# Minibinder design against a Saliceae TF-B3 domain-containing protein

The target was a TF-B3 domain-containing protein from Saliceae.

Target sequence: MEFELVNKKLTRTDIKSCLVYPTGNLRHFQMVQGQNPISLAARDPTGRVWEFKLCTRNRGRYWKPVIRGDWLKYVRKNGLKVNDSIILTKVEDAENGVSYNIRVEPNLELAIYSHFS

Starting binder sequence: QEFTVYEALEYIYRNYRRYLAELEARAQREGPSAEQLAFHERQIEEIFRRDLEKLLKLIEKAAKQQ

Backbone model:
């Protein structure tokens, strides 16, 4: 079963600092609140593994989940710019357990909207 | 505005070619088995197929709304 953890168009913050993680998708981790960081070994389509870190709590004043670790290396290696899109997924396999995948994805919905609007 | 469908197709194809080129570069550097290479080639081809299907479904949906 495959779940989308992140499917977004990248902002300047994402490119320059860390990937802002959608808070509602924290439910895909069986998390102890306050555990930090959570390691995500994400595989790209070529088989390369990227070690991401999901930081779900900072200092308790404001809660903003972000992905760090290899994220900026991934940005540089793939030449990602503002408005490029990525998709990060979690795969749950009864036989093989949990795995993570990341890929670059075009924003197809914006393209179609512009074409037919 | 009117160029977006063709740009989406070009992006999908360029993304596919980029992944294949990176896989080839890694294969030359790391020497994976033929089975490992075939597996990753199929993964890259599946992403290409999924992207095309998604684009086609979105085009079909938008056309029906007219």
């Amino acid at each position: 079963m495959e779940f989308e953890l992140v499917n977004k168009k990248l902002t300047r913050t994402d490119i320059k600092s860390c990937l802002v993680y959608p808070t509602g998708n924290l439910r895909h981790f069986q998390m102890v609140q306050g555990q930090n960081p959570i390691s995500l070994a994400a595989r790209d389509p070529t088989g390369r593994v990227w070690e991401f870190k999901l930081c779900t709590r900072n200092r308790g004043r404001y809660w903003k989940p972000v992905i760090r670790g290899d994220w900026l290396k991934y940005v540089r290696k793939n030449g990602l710019k503002v408005n490029d899109s990525i998709i990060l997924t979690k795969v749950e396999d009864a036989e093989n357990g949990v795995s993570y995948n990341i890929r670059v994805e075009p924003n197809l919905e914006l393209a179609i909207y512009s074409h037919f609007s | 505005q009117e160029f977006t469908v063709y740009e989406a197709l070009e992006y999908i194809y360029r993304n596919y070619r980029r992944y294949l080129a990176e896989l080839e570069a890694r294969a030359q550097r790391e020497g994976p088995s033929a089975e490992q290479l075939a597996f990753h080639e199929r993964q890259i081809e599946e992403i290409f197929r999924r992207d095309l299907e998604k684009l086609l479904k979105l085009i079909e949906k938008a056309a029906k709304q007219q």

All structures and outcomes below are model predictions, and none has been tested by experiment.

## 1. Tyr11Phe, Arg26Lys and Ile59Met

Tyr11Phe, Arg26Lys and Ile59Met left predicted binding about the same, so the starting design remained the parent. In the binder's first helix, Phe11 kept target Pro106 and added Val104, while Lys26 traded a hydrogen bond to the target's Thr46 backbone and contact with Arg48 for contact with Gly47. Met59, in the second helix, reached target Phe116 as well as Ile112. Gains and losses may have cancelled.

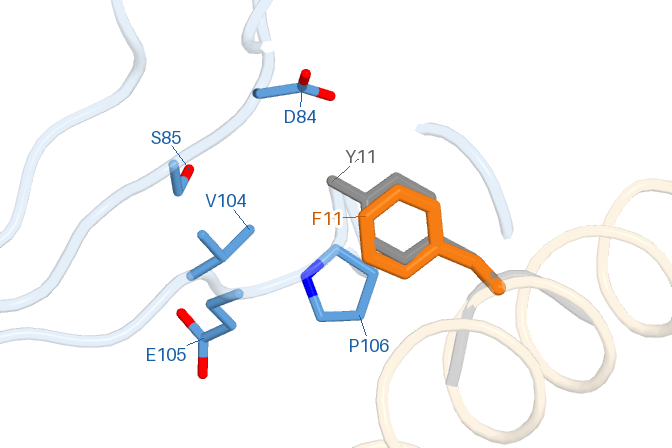
Tyr11Phe near target Val104 and Pro106, with the old side chain gray, the new one orange and target residues blue. Throughout, dashed lines are the polar contacts of just the one model drawn; some don't hold up in repeat predictions, and the text doesn't count them.

## 2. Ile44Tyr and Ala62Leu

The Ile44Tyr and Ala62Leu variant underperformed in silico and was dropped. These second-helix positions had rested against target Pro45 and Phe116, respectively. The larger side chains may have fitted poorly, but the variant could not be placed reliably, leaving the cause uncertain.

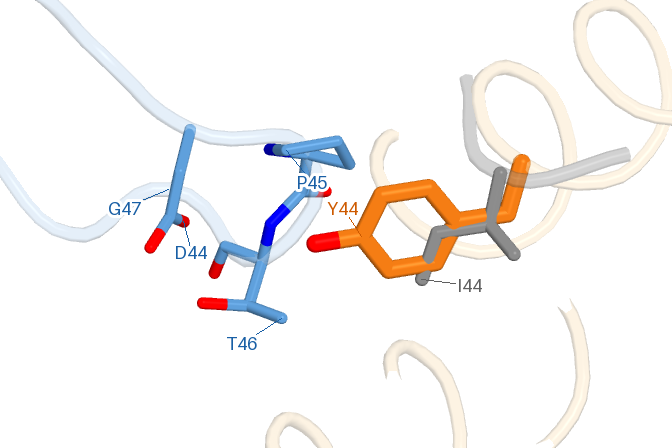
Ile44Tyr laid onto the parent's pose, near target Pro45 and Thr46.

## 3. Glu2Leu, Val5Pro and Leu58Asn

With Glu2Leu, Val5Pro and Leu58Asn, predicted binding was much stronger, and this variant became the parent. The binder shifted on the target. In its N-terminal loop, Leu2 lay against target Glu109, Leu110 and Ala111, whereas glutamate had lacked a steady partner. Binder Phe3 also gained backbone-to-backbone hydrogen bonds with target Glu109 and Ala111.

Val5 had contacted target His115, while Pro5 only grazed Leu110. Asn58 replaced leucine's packing against target Leu108, Glu109 and Ile112 with a hydrogen bond to the Leu108 backbone and contact with Leu110. Satisfying this target loop's backbone probably helped, though no single mutation could be credited.

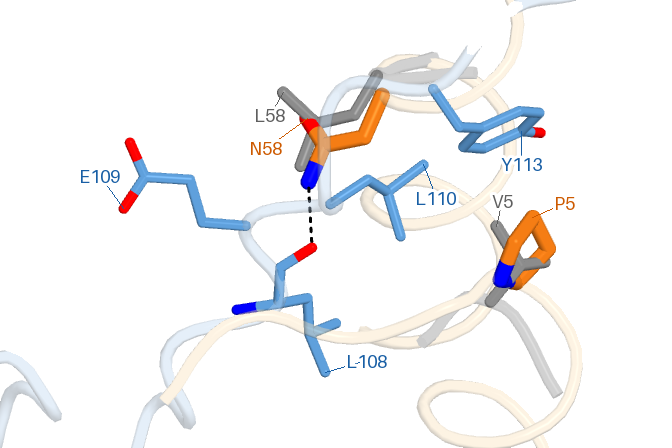
Leu58Asn and Val5Pro near target Leu108 to Leu110, with the old binder laid onto the new pose.

## 4. Tyr19Leu and Lys54Arg

Tyr19Leu and Lys54Arg together were predicted to strengthen binding and were carried forward. Leu19 retained tyrosine's contact with target Thr46. In the second helix, Lys54 had touched only target Leu108, and Arg54 added a salt bridge to Glu105 and a hydrogen bond to the Pro106 backbone. Arginine's ability to engage several acceptors at once may have outweighed a lost salt bridge between binder Glu22 and target Arg48, but neither mutation was tried alone.

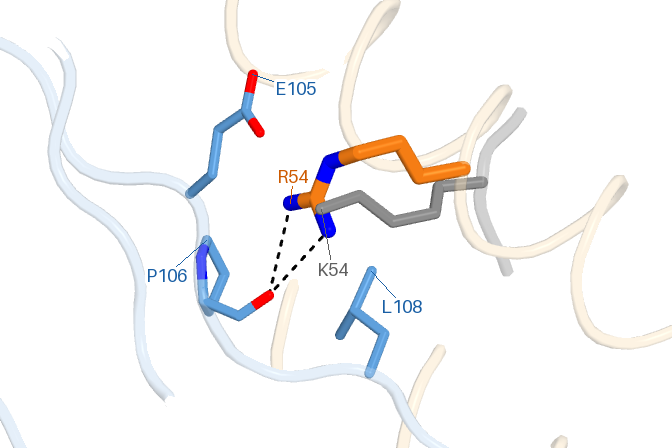
Lys54Arg with target Glu105, Pro106 and Leu108.

## 5. Gln43Thr, Asp51Glu and Leu55Ala

The second-helix variant Gln43Thr, Asp51Glu and Leu55Ala was predicted to bind more weakly and was set aside. Thr43 still met target Pro45, but Ala55 lost light contacts with Leu108 and Leu110. Where Asp51 had rested on target Pro106, the longer Glu51 brought its negative charge near Glu105. Repulsion may have contributed, as may the loss of binder Arg54's hydrogen bond to target Pro106.

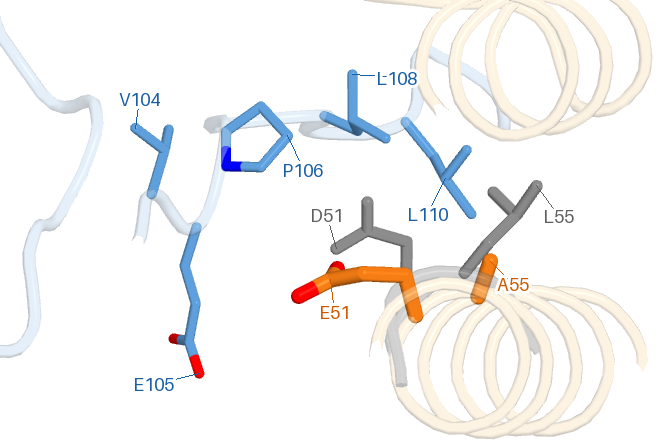
Asp51Glu and Leu55Ala near target Glu105, Pro106, Leu108 and Leu110.

## 6. Tyr11Leu and Ile44Ala

Predicted binding was far weaker with Tyr11Leu and Ile44Ala, and the parent stood. Leu11 maintained contact with target Pro106, whereas Ala44 no longer reached Pro45. Losing nonpolar cover over Pro45 was a plausible cause, although removing the binder's aromatic ring could also have mattered.

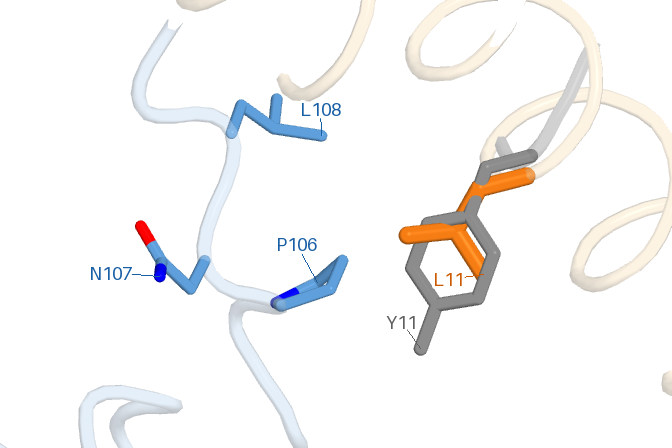
Tyr11Leu beside target Pro106, Asn107 and Leu108.

## 7. Leu20Asn

Leu20Asn underperformed the parent in silico and was not kept. Neither side chain made steady contact with the target, so contacts did not explain the result. Asparagine favors helices less than leucine does and may have destabilized the binder's first helix.

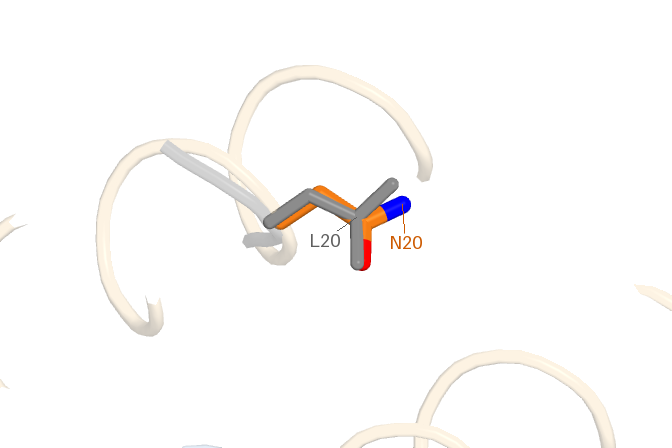
Leu20Asn, with no target residue close enough to draw.

## 8. Thr4Ile

Thr4Ile was predicted to weaken binding sharply and was discarded. Thr4 had only brushed target Leu110, and Ile4 found no lasting contact. The pose moved, separating binder Leu2 from target Glu109 and Ala111 and removing binder Phe3's packing against target Leu108. Threonine often caps the start of a helix, so it may have held the binder's N-terminal loop in position.

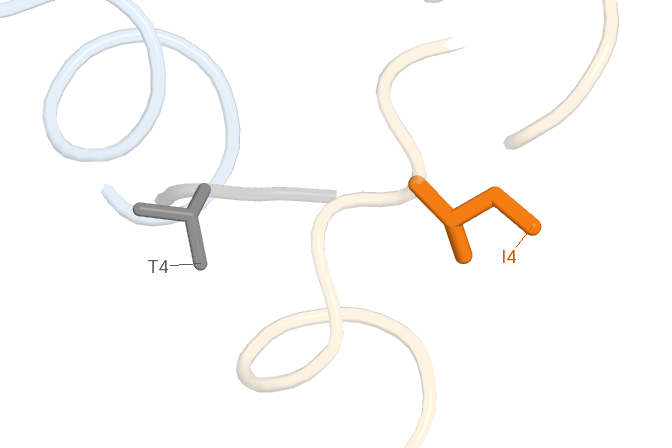
Thr4Ile, with the old binder laid onto the new pose and no target residue near enough to draw.

## 9. Leu2Met and Arg26Leu

Leu2Met with Arg26Leu gave weaker predicted binding, and neither was retained. Met2 kept target Ala111 but lost Glu109. Leu26 stayed against target Arg48 but lost Gly47, and its nonpolar side chain could not replace arginine's hydrogen bond to the Thr46 backbone. Either mutation could have been responsible.

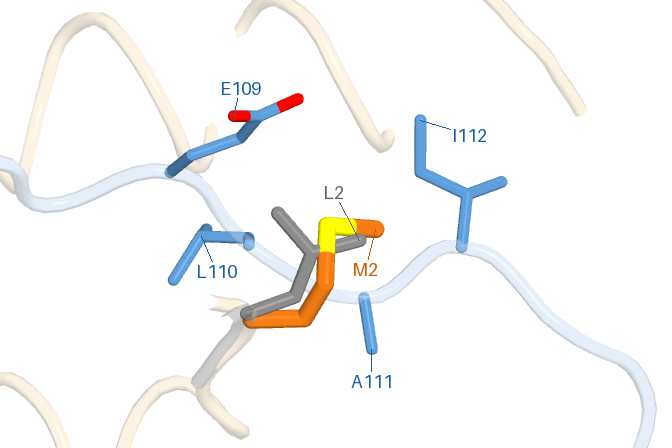
Leu2Met alongside target Glu109 to Ile112.

## 10. Leu19Phe, Glu22Gln and Leu55Ile

The combination of Leu19Phe, Glu22Gln and Leu55Ile greatly underperformed in silico and was dropped. In the parent, Leu19 sat against target Thr46, Glu22 skimmed target Thr46 and Lys77, and Leu55 lightly met target Leu108 and Leu110. No dependable pose emerged for the variant, so its contacts offered no explanation.

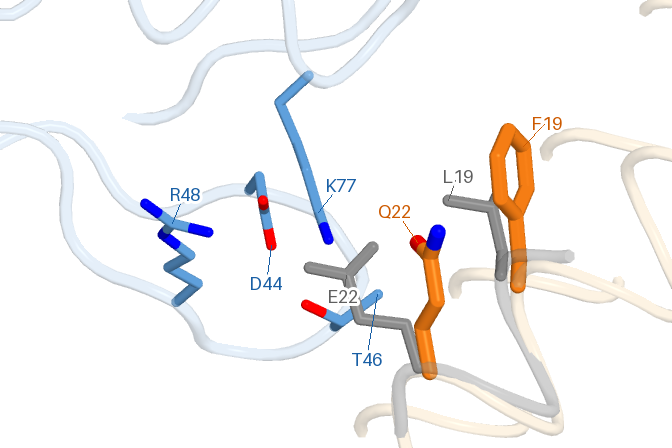
Leu19Phe and Glu22Gln laid onto the parent's pose, near target Thr46, Arg48 and Lys77.

## 11. Arg26Lys

Arg26Lys alone left predicted binding essentially unchanged, and the parent kept arginine. Lys26 retained target Gly47 but gave up Arg48 and the hydrogen bond to the Thr46 backbone. Binder Arg18 also lost its bond to target Asn78. Neither hydrogen bond therefore appeared essential here.

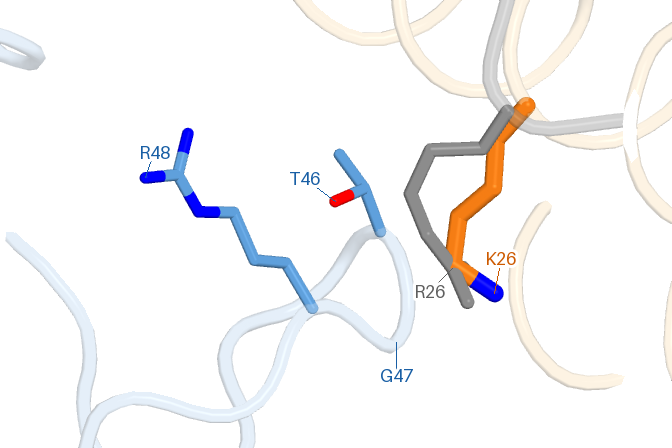
Arg26Lys beside target Thr46, Gly47 and Arg48.

## 12. Gln1Asn and Asn58Met

A variant carrying Gln1Asn and Asn58Met was predicted to bind much more weakly and was rejected. The binder's first residue made only glancing contacts in either form. Met58 lay along target Leu108, Glu109 and Leu110 but lacked asparagine's hydrogen bond to the Leu108 backbone. That loss seemed the likelier cause, though it was not isolated.

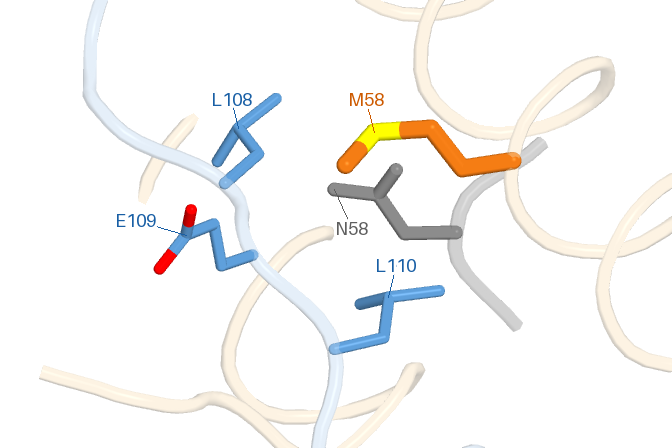
Asn58Met with target Leu108, Glu109 and Leu110.

## 13. Ile47Val

Ile47Val outperformed the parent in silico and replaced it. The shorter side chain in the second helix kept target Pro45 and released Arg103, while binder Ile44 gained contact with target Thr46. Removing one carbon may have let the helix settle more closely against this target loop.

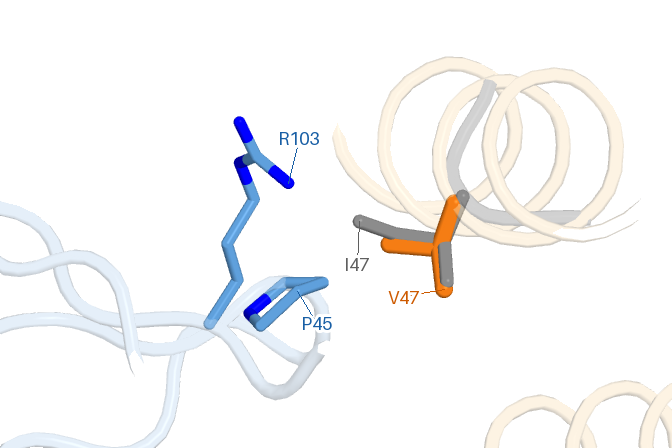
Ile47Val near target Pro45 and Arg103.

## 14. Gln1Met and Arg26Asn

Gln1Met and Arg26Asn performed on a par with the parent in silico and were not adopted. Met1, like glutamine, made only faint contacts. Arg26 had bonded to the backbones of target Thr46 and Gly47 and leaned on Arg48, whereas Asn26 simply hydrogen-bonded to Thr46. Removing a positive charge near target Arg43 may have offset the lost contacts.

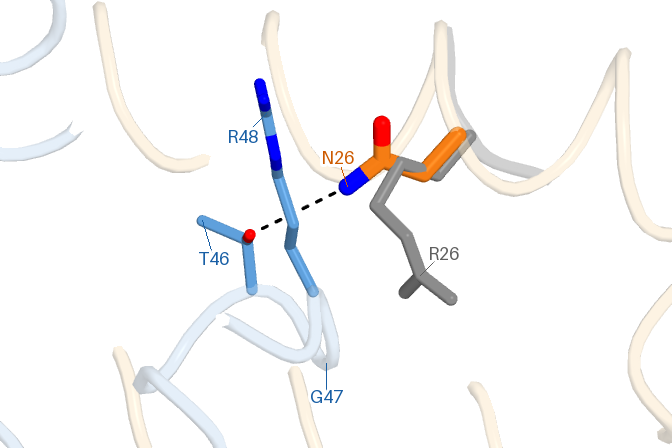
Arg26Asn beside target Thr46, Gly47 and Arg48.

## 15. Phe3Gln and Arg18Lys

Phe3Gln and Arg18Lys were predicted to weaken binding, so the parent stayed. Gln3 hydrogen-bonded to the backbones of target Asn107, Glu109 and Ala111, but lost phenylalanine's packing against Leu108 and its backbone-to-backbone pairing with Glu109. In the first helix, Lys18 exchanged a hydrogen bond with target Asn78 for slight contact with Lys77. Both changes could have contributed.

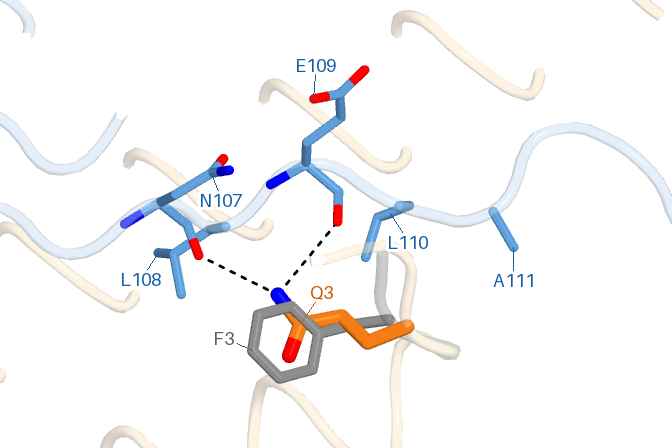
Phe3Gln along target Asn107 to Ala111.

## 16. Arg18Lys

With Arg18Lys alone, predicted binding was weaker, and arginine was retained. Lys18 bonded to the backbone of target Lys77 instead of to Asn78, and binder Arg26 lost its bond to the target's Gly47 backbone. Arginine's reach may suit this site, although the Asn78 bond alone was an incomplete explanation, since variant 11 lost it without penalty.

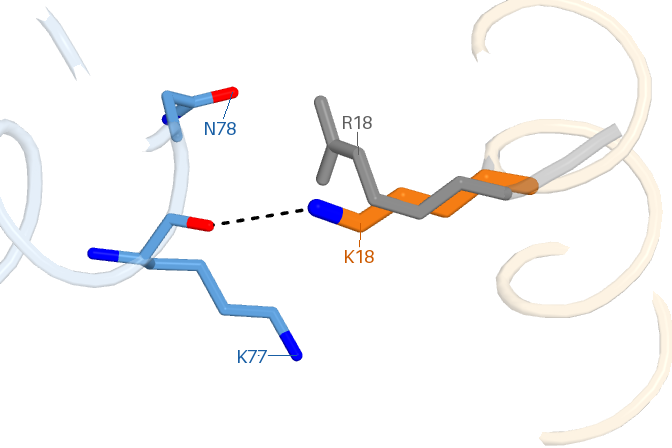
Arg18Lys near target Lys77 and Asn78.

## 17. Leu2Lys

Leu2Lys made little difference to predicted binding and was not carried forward. Lys2 preserved leucine's contacts with target Glu109, Leu110 and Ala111 and added a salt bridge to Glu109. Its hydrocarbon stem probably stood in for leucine, while the cost of shedding water may have cancelled the benefit of pairing charges.

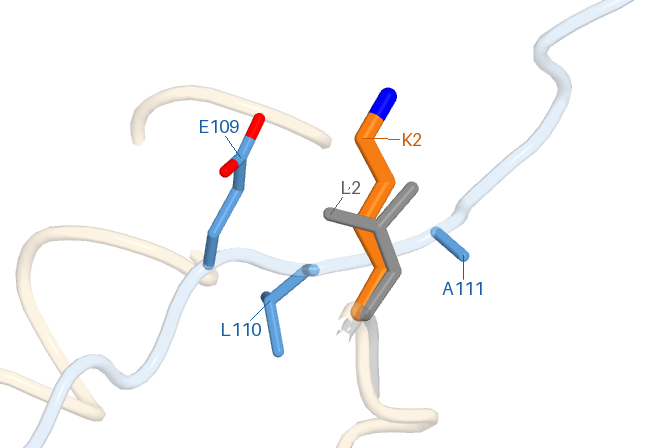
Leu2Lys with target Glu109, Leu110 and Ala111.

## Final design

Variant 13 was the best overall and was predicted to bind far more tightly than the starting design. It carried Glu2Leu, Val5Pro, Tyr19Leu, Ile47Val, Lys54Arg and Leu58Asn.

Final binder sequence: QLFTPYEALEYIYRNYRRLLAELEARAQREGPSAEQLAFHERQIEEVFRRDLERLLKNIEKAAKQQ

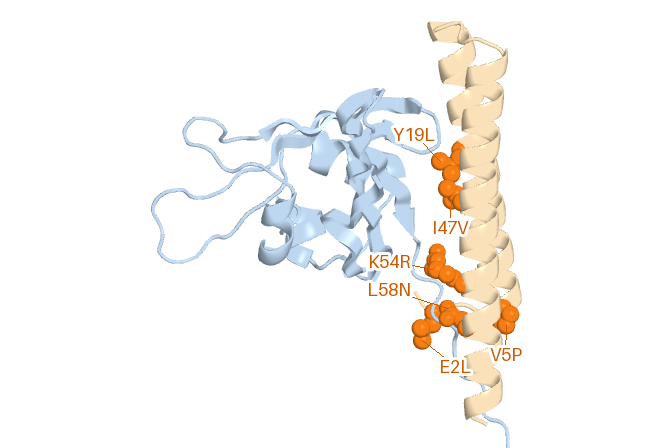
The final complex, with the target pale blue, the binder pale orange and side chains that differ from the start as orange spheres.

## What this target wants from a binder

Along the target's Glu105 to Ala111 stretch, the predictions favored hydrogen bonds to the backbone combined with nonpolar packing. The binder supplied these through Phe3, Arg54 and Asn58, with Arg54 also pairing with target Glu105. Leucine or lysine served at binder position 2, and Tyr11 covered target Pro106.

At target Pro45 and Thr46, the favored binder side chains were aliphatic: Leu19, Ile44 and the compact Val47. Near target Asn78, arginine was preferred to lysine at binder position 18, whereas position 26 tolerated arginine, lysine or asparagine.

The predictions argued against Thr4Ile and Leu20Asn, even though those binder positions made little or no target contact. With less certainty, because the mutations came in groups, they also disfavored alanine or tyrosine at binder position 44, methionine at 58, and a glutamate at 51 reaching toward target Glu105.